The surface covered by this nanobody is a mostly β-strand face of a WYL domain-containing protein from Bacillales, where isoleucine and leucine side chains lie among polar residues and exposed backbone. All structures and outcomes given here come from a structural model, so they are plausible predictions that no experiment has checked.

Target sequence: MKYILRKHMEEKVPLEIIYLSEQGKITQRKIQVLEIYPGHIHAFCFLRQTKRTFKMNNILSARLIKAKYDQSG

Starting nanobody sequence: QVQLQESGGGLVQAGGSLRLSCAASGSTSGIIYTGWYRQAPGKEREQVAGISKRGTLIYADSVKGRFTISRDNDTVYLQMNSLKPEDTAVYYCAAYSVSYTYGMTDYTYWGQGTQVTVSS

The predicted pose of the binder on its target:
């Protein structure tokens, strides 16, 4: 997990996560990571247009979004 | 496609134990989270426990210390100890699956449900 977060921040490539809430709801979010902590991250959430705290253990999946995927269609 | 086979429900006296099983088959490699949910008559379905592919465990406050979720390959278990009449419900297994072939697509697969009845 921390490798993909660092790569996102270093390469300035959008990050898409699948996030599990404390109530068990699963959502997809596009984020910009601002700070990385041992148990959580602070990130800007493009869906909510606001800063959010995401628990590291509740990030179910993360993927770097590359421009070529958007253009291959 | 993913198929979920639930088992282990039944009638038990308060203070007793049951172990639920949820066996997944089919295209299971995309499953990133499996959860146990329950629904009592006249109530909304609520999450009881969940386990992620990475091993993250989630428990509802009402079951912490009494229920334990675990996984062995494609089978997820819910060990339910110190059962109370309030735990009476239909219990459902659900698996959340993702694919990245054509962007991100996701599916939630549900089992048929198994009745758990706890008598006082």
């Amino acid at each position: 997990m921390k490798y993909i977060l660092r790569k996102h921040m270093e390469e300035k490539v959008p990050l898409e996560i699948i996030y599990l809430s404390e109530q068990g709801k699963i959502t997809q979010r596009k984020i910009q990571v601002l700070e990385i902590y041992p148990g959580h991250i602070h990130a800007f959430c493009f869906l909510r247009q606001t800063k959010r705290t995401f628990k590291m253990n509740n990030i179910l999946s993360a993927r770097l979004i590359k421009a070529k995927y958007d253009q291959s269609g | 496609q993913v198929q979920l086979q639930e088992s282990g429900g039944g009638l038990v006296q308060a203070g007793g134990s049951l172990r639920l099983s949820c066996a997944a088959s089919g295209s299971t490699s995309g499953i990133i989270y499996t959860g146990w949910y329950r629904q009592a008559p006249g109530k909304e379905r609520e999450q009881v426990a969940g386990i992620s592919k990475r091993g993250t465990l989630i428990y509802a406050d009402s079951v912490k210390g009494r229920f334990t979720i675990s996984r062995d390959n494609d089978t997820v278990y819910l060990q339910m100890n110190s059962l109370k009449p309030e735990d009476t419900a239909v219990y459902y297994c659900a698996a959340y699956s993702v694919s990245y072939t054509y962007g991100m697509t996701d599916y939630t697969y549900w089992g048929q449900g198994t009745q758990v009845t706890v008598s006082s």

Numbering is sequential along each chain and follows no antibody scheme, and edits are always in the binder. At the start, binder Ile32, Tyr33, Ile58, Tyr96 and Val98 cover a hydrophobic patch formed by target Ile18, Leu20, Ile26 and Leu60. This starting design is the first running best.

Q: What does Tyr96→Gln, in CDR3, do?

A: Predicted affinity is about unchanged, and the edit is not kept. Tyrosine touches target Ile18 and Ile26, whereas glutamine reaches only Ile26. Gains elsewhere, including a hydrogen bond from binder Gln47 to the backbone of target Gly24, may offset the loss.

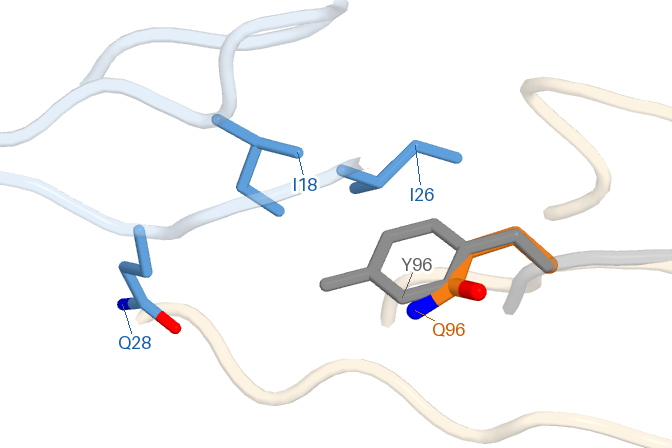
Tyr96→Gln, with the old side chain gray, the new one orange, and target Ile18, Ile26 and Gln28 blue. In every panel, a dashed line is a polar contact in that particular model; the text goes by what most predictions agree on, which may be fewer bonds.

Q: How does Ile58→Phe/Thr101→Arg/Thr108→Glu fare?

A: It is predicted to be harmless but no help, so the running best stands. In CDR2, residue 58 trades contact with target Leu20 for Gln23 and Gly24. Neither CDR3 position steadily touches the target before or after, so the new charges probably have little to act on.

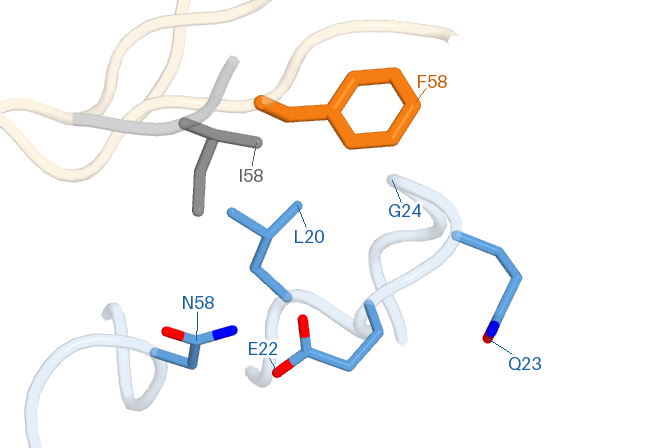
Ile58→Phe beside target Leu20, Glu22, Gln23, Gly24 and Asn58.

Q: What comes of Tyr96→Met/Met104→His, both in CDR3?

A: The design is predicted to bind worse and is dropped. Met104 lies across target Glu16, Ile18 and Gln28, and a more polar, less flexible histidine may suit that spot poorly, especially with the Tyr96 ring also gone from target Ile18. The model cannot place this variant reliably, so that remains a guess.

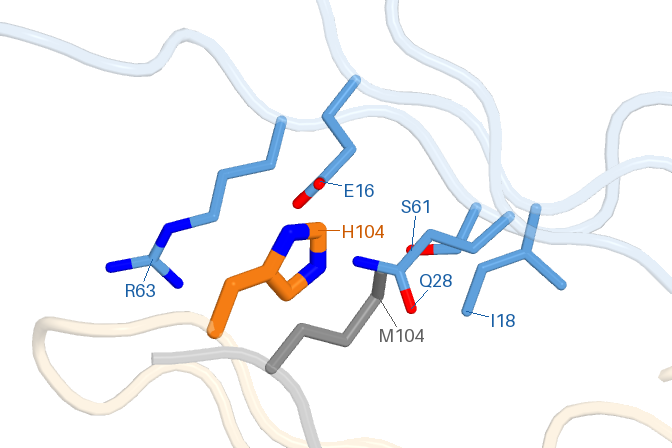
Met104→His with target Glu16, Ile18, Gln28, Ser61 and Arg63.

Q: What about Ser52→Asp/Thr56→Ser/Val98→Ile?

A: Predicted affinity decreases sharply, and the edits are discarded. In the running best, CDR2 Ser52 grazes target Leu60, Thr56 rests against target Asn57 and hydrogen-bonds to its backbone, and CDR3 Val98 meets target Ile18. A charged aspartate beside a leucine could be costly, but there is no dependable complex to inspect, and any of the edits may contribute.

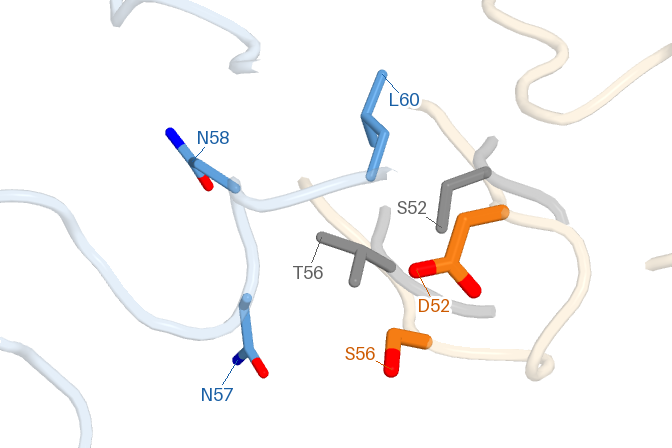
Thr56→Ser and Ser52→Asp near target Asn57, Asn58 and Leu60.

Q: What happens with Met104→Trp alone?

A: The design performs about equally in silico, and methionine stays. Tryptophan keeps target Glu16 and Ile18, leaves Gln28, and spreads onto Ile17, Ser61, Ala62 and Arg63. Meanwhile binder Tyr100 stops leaning on target Arg63. There seems to be room for a large ring, though wider coverage brings no net gain.

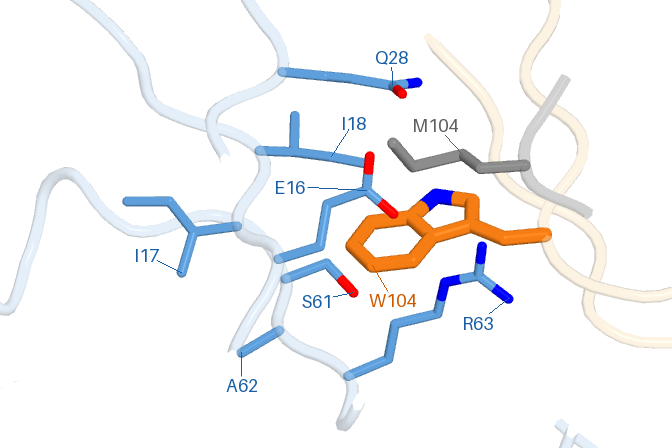
Met104→Trp among target Glu16, Ile17, Ile18, Gln28, Ser61, Ala62 and Arg63.

Q: How does Arg54→Lys/Thr56→Val/Tyr96→Trp compare?

A: It is predicted to bind better and becomes the running best. In CDR2, Arg54 only skims the target, while lysine lies against target Asn57 and hydrogen-bonds to the backbone of Ile59. Val56 gives up threonine's hydrogen bond but keeps target Asn57 and adds Leu20, a natural partner once a methyl replaces the hydroxyl.

In CDR3, Trp96 holds target Ile26 but not Ile18, and Met104 gains contact with target Ile17 and Ser61, plus a hydrogen bond from its backbone to target Gln28. A better-seated CDR2 is a plausible reason, though the edits cannot be credited separately.

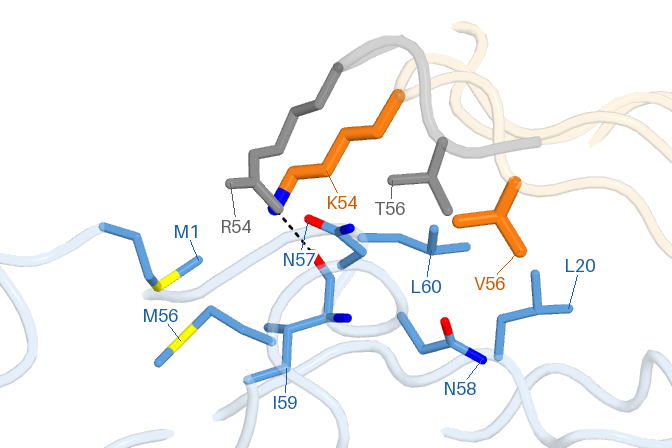
Arg54→Lys and Thr56→Val with target Met1, Leu20 and the stretch from Met56 to Leu60.

Q: What is the effect of Tyr33→Met/Ser52→Thr?

A: The pair is predicted to be very harmful and is set aside. Tyr33 in CDR1 spans target Leu20 and Ile26, while Ser52 sits just within reach of target Leu20 and Leu60. No trustworthy binding mode emerges for the variant. Methionine may be a poor substitute for the flat ring, or threonine may crowd a tight spot.

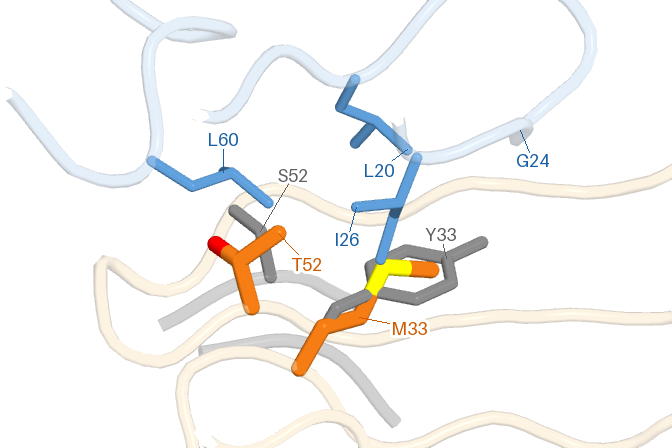
Tyr33→Met and Ser52→Thr facing target Leu20, Gly24, Ile26 and Leu60.

Q: And Tyr33→Gly/Tyr100→Leu/Met104→Tyr?

A: This design underperforms badly in silico and is not kept. Glycine strips away the ring covering target Leu20 and Ile26, leucine lacks a side-chain group to hydrogen-bond with target Ser61 as Tyr100 does, and a rigid ring replaces the methionine fitted around target Ile18. Any of these could matter, and the variant's placement is too uncertain to tell.

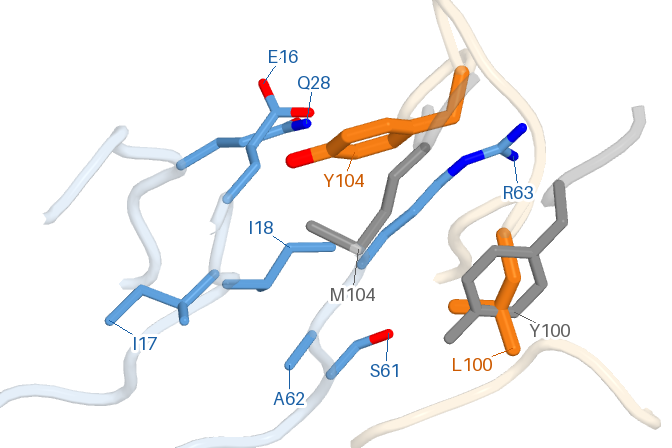
Met104→Tyr and Tyr100→Leu laid onto the earlier design's pose, near target Glu16, Ile18, Gln28, Ser61 and Arg63.

Q: What follows from Ile32→Val/Tyr33→Met, both in CDR1?

A: Predicted affinity decreases greatly, so the running best holds. Ile32 touches target Ile18 and Leu60, and with Tyr33 it reaches across the hydrophobic patch. Shrinking both side chains probably leaves the patch poorly filled, although the model settles on no clear complex.

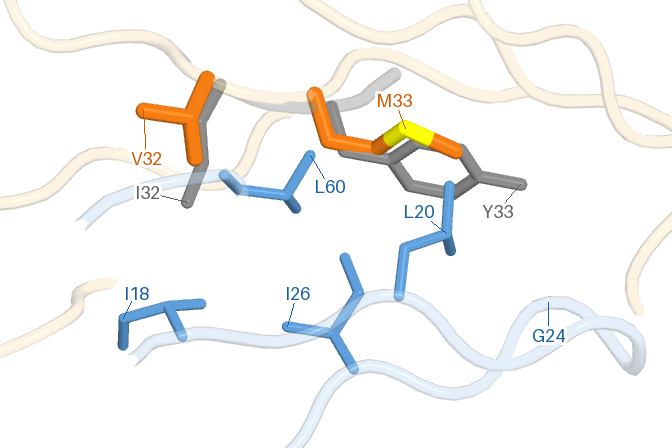
Tyr33→Met and Ile32→Val over target Ile18, Leu20, Ile26 and Leu60.

Q: How does Ile32→Phe/Gly103→Asn turn out?

A: It is predicted to bind worse and is left behind. Phe32 keeps target Ile18 and Leu60 and adds Ile26. In CDR3, the backbone of residue 103 still hydrogen-bonds to target Arg63, and that of binder Tyr102 now does too. These contacts do not explain the decline, a reminder that touching more of the target need not mean fitting it better.

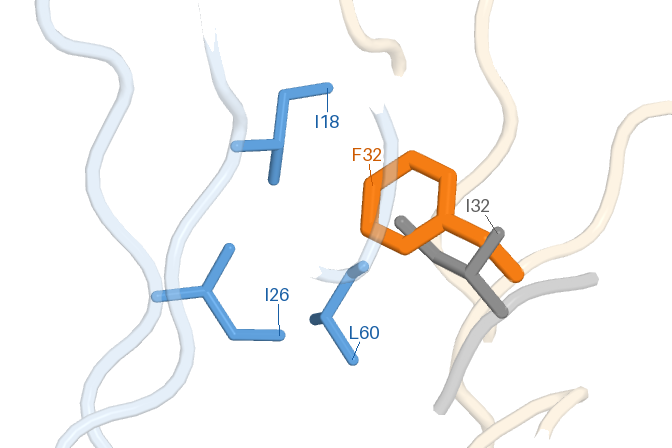
Ile32→Phe next to target Ile18, Ile26 and Leu60.

Q: What does Tyr33→Met/Lys54→Val/Met104→Phe do?

A: The combination is predicted to be strongly harmful and is rejected. Valine cannot make lysine's hydrogen bond to the backbone of target Ile59, phenylalanine may disturb the broad contact of Met104, and the ring over target Leu20 and Ile26 is lost. The new contacts cannot be modelled with confidence. Every design so far without an aromatic residue 33 fares very poorly, which suggests the ring matters, though each carries other edits.

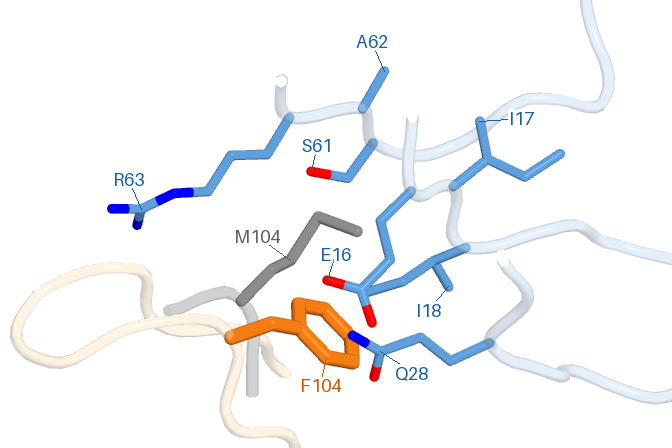
Met104→Phe laid onto the earlier design's pose, with target Glu16 to Ile18, Gln28 and Ser61 to Arg63.

Q: What about Val98→Pro/Tyr100→His, in CDR3?

A: Binding is predicted to be far worse, and neither edit stays. Val98 touches target Ile18, while Tyr100 hydrogen-bonds to target Ser61 and, through its own backbone, to target Arg63. Proline may bend the loop and the shorter histidine may fall out of reach, but no reliable structure confirms either idea.

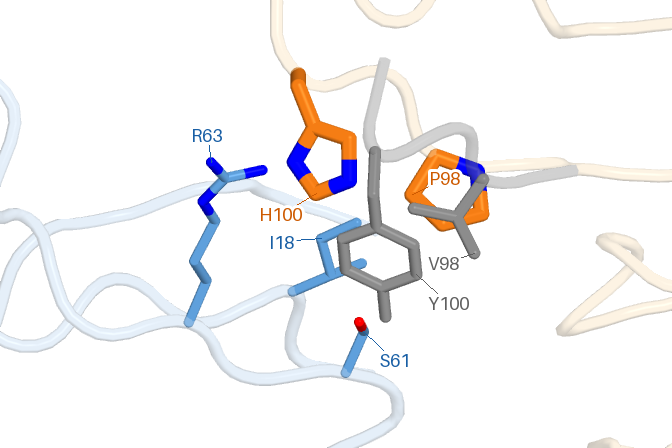
Tyr100→His and Val98→Pro laid onto the earlier design's pose, beside target Ile18, Ser61 and Arg63.

Q: What happens with Asp106→Leu, also in CDR3?

A: Predicted affinity increases, making this the running best. Aspartate only brushes target Ile18 and Gln28 by this point, its initial hydrogen bond to Gln28 being gone. Leucine settles against target Ile18, while binder Met104 loses its packing against target Gln28. The gain belongs to this edit alone, probably because a nonpolar side chain replaces a poorly partnered charge beside the hydrophobic patch.

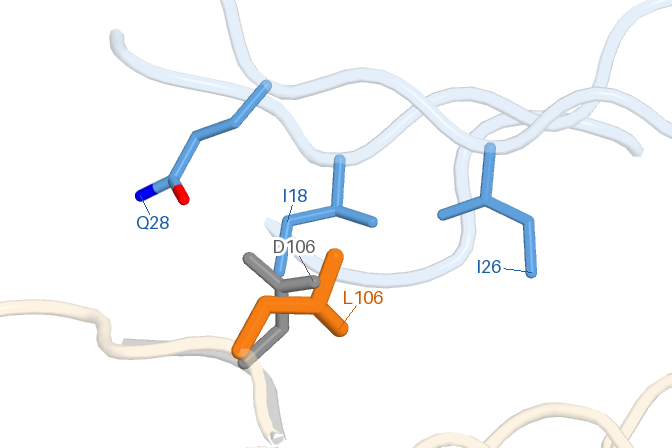
Asp106→Leu with target Ile18, Ile26 and Gln28.

Q: How does Tyr33→Phe/Lys53→Tyr fare?

A: It outperforms the running best in silico and takes its place. Phe33 still covers target Leu20 and Ile26, so the hydroxyl appears dispensable. In CDR2, Lys53 has no lasting contact, whereas tyrosine lies against target Leu60 and hydrogen-bonds to its backbone.

Binder Ser52 also closes in on target Leu60, and framework Gln47 meets target Gly24 with a hydrogen bond to its backbone, while binder Ile58 leaves target Glu22. Tyr53 offers the more visible explanation, but neither edit is tested alone.

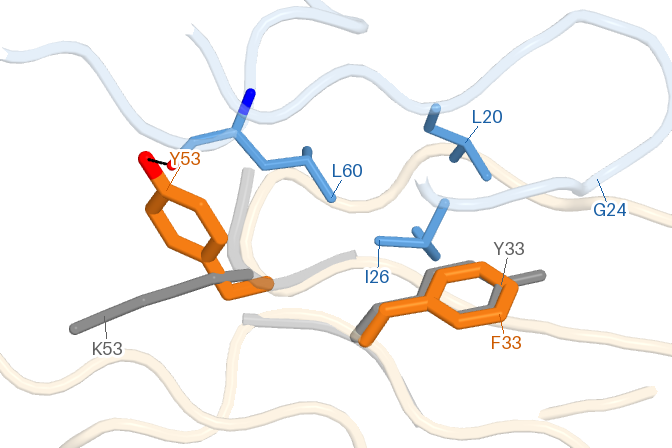
Tyr33→Phe and Lys53→Tyr with target Leu20, Gly24, Ile26 and Leu60.

Q: What comes of Ser52→Tyr/Tyr100→Asn?

A: Predicted affinity decreases steeply, and the pair is dropped. Small Ser52 already touches target Leu60, so tyrosine may have no room there, and asparagine may be too short to keep the hydrogen bond from Tyr100 to target Ser61. With no convincing complex, both readings are tentative.

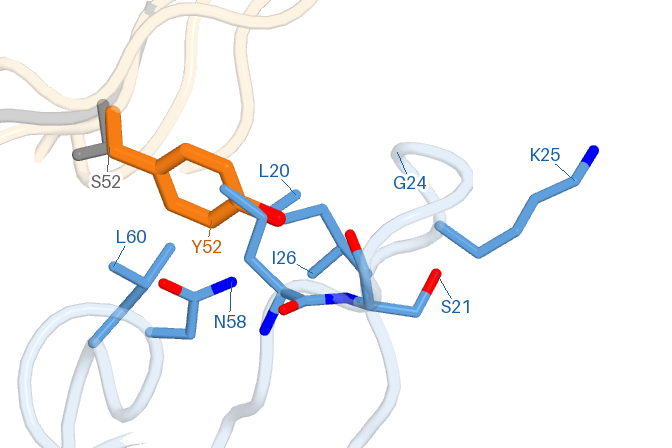
Ser52→Tyr laid onto the earlier design's pose, near target Leu20, Gly24, Ile26, Asn58 and Leu60.

Q: What is the effect of Val98→Gln?

A: The edit is predicted to be harmful, so valine stays. Glutamine still touches target Ile18 and adds a hydrogen bond to Ser61, but binder Ser52 loses target Leu60 and binder Leu106 loses target Ile26. The new bond apparently does not repay the lost packing and the cost of a polar group beside an isoleucine.

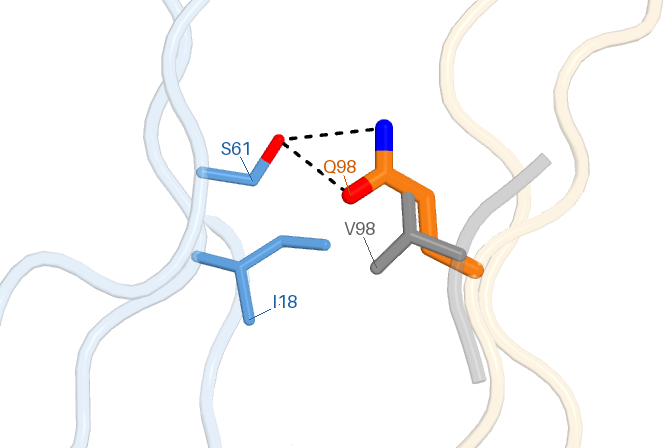
Val98→Gln beside target Ile18 and Ser61.

Q: What does Ile32→Tyr do?

A: The design underperforms by a wide margin in silico and is not kept. In the running best, Ile32 rests on target Leu60. The variant has no well-defined placement, but a bulky ring with a polar tip plausibly misfits this nonpolar site, in line with the decline of the design containing Phe32.

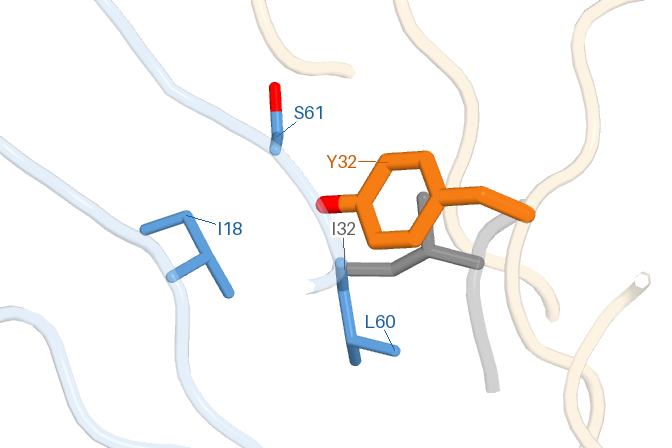
Ile32→Tyr near target Ile18, Leu60 and Ser61.

The best design overall carries Tyr33→Phe/Lys53→Tyr/Arg54→Lys/Thr56→Val/Tyr96→Trp/Asp106→Leu. It is predicted to bind far better than the start, and its interface is modelled with confidence.

Final nanobody sequence: QVQLQESGGGLVQAGGSLRLSCAASGSTSGIIFTGWYRQAPGKEREQVAGISYKGVLIYADSVKGRFTISRDNDTVYLQMNSLKPEDTAVYYCAAWSVSYTYGMTLYTYWGQGTQVTVSS

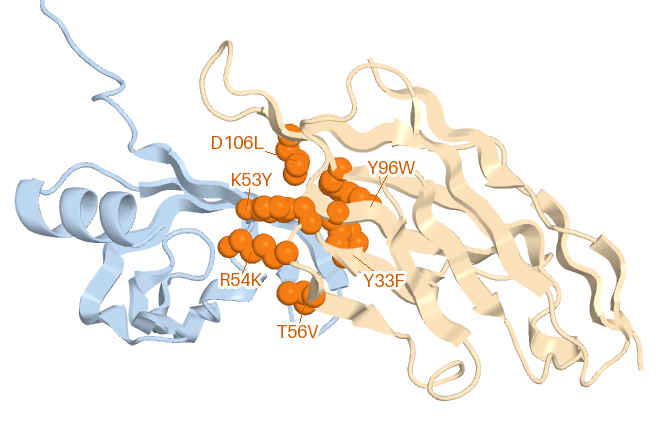
The whole final complex, with the target pale blue, the binder pale orange and the side chains that differ from the start as orange spheres.

For this target, the predictions favor close-fitting nonpolar cover over its Ile18, Leu20, Ile26 and Leu60. On the binder, that means isoleucine at 32, an aromatic ring at 33, valines at 56 and 98, and leucine at 106. Around this core, they favor hydrogen bonds to the target's backbone from binder Gln47, Tyr53 and Lys54, and to target Ser61 from binder Tyr100. Binder positions 58, 96 and 104 allow some variety, with either methionine or tryptophan giving broad coverage at 104.

The predictions argue against a ring at binder position 32, glutamine at 98 and an unpartnered aspartate at 106. Less certainly, since these edits only appear alongside others, they also disfavor removing the ring at 33, enlarging Ser52 or replacing Tyr100.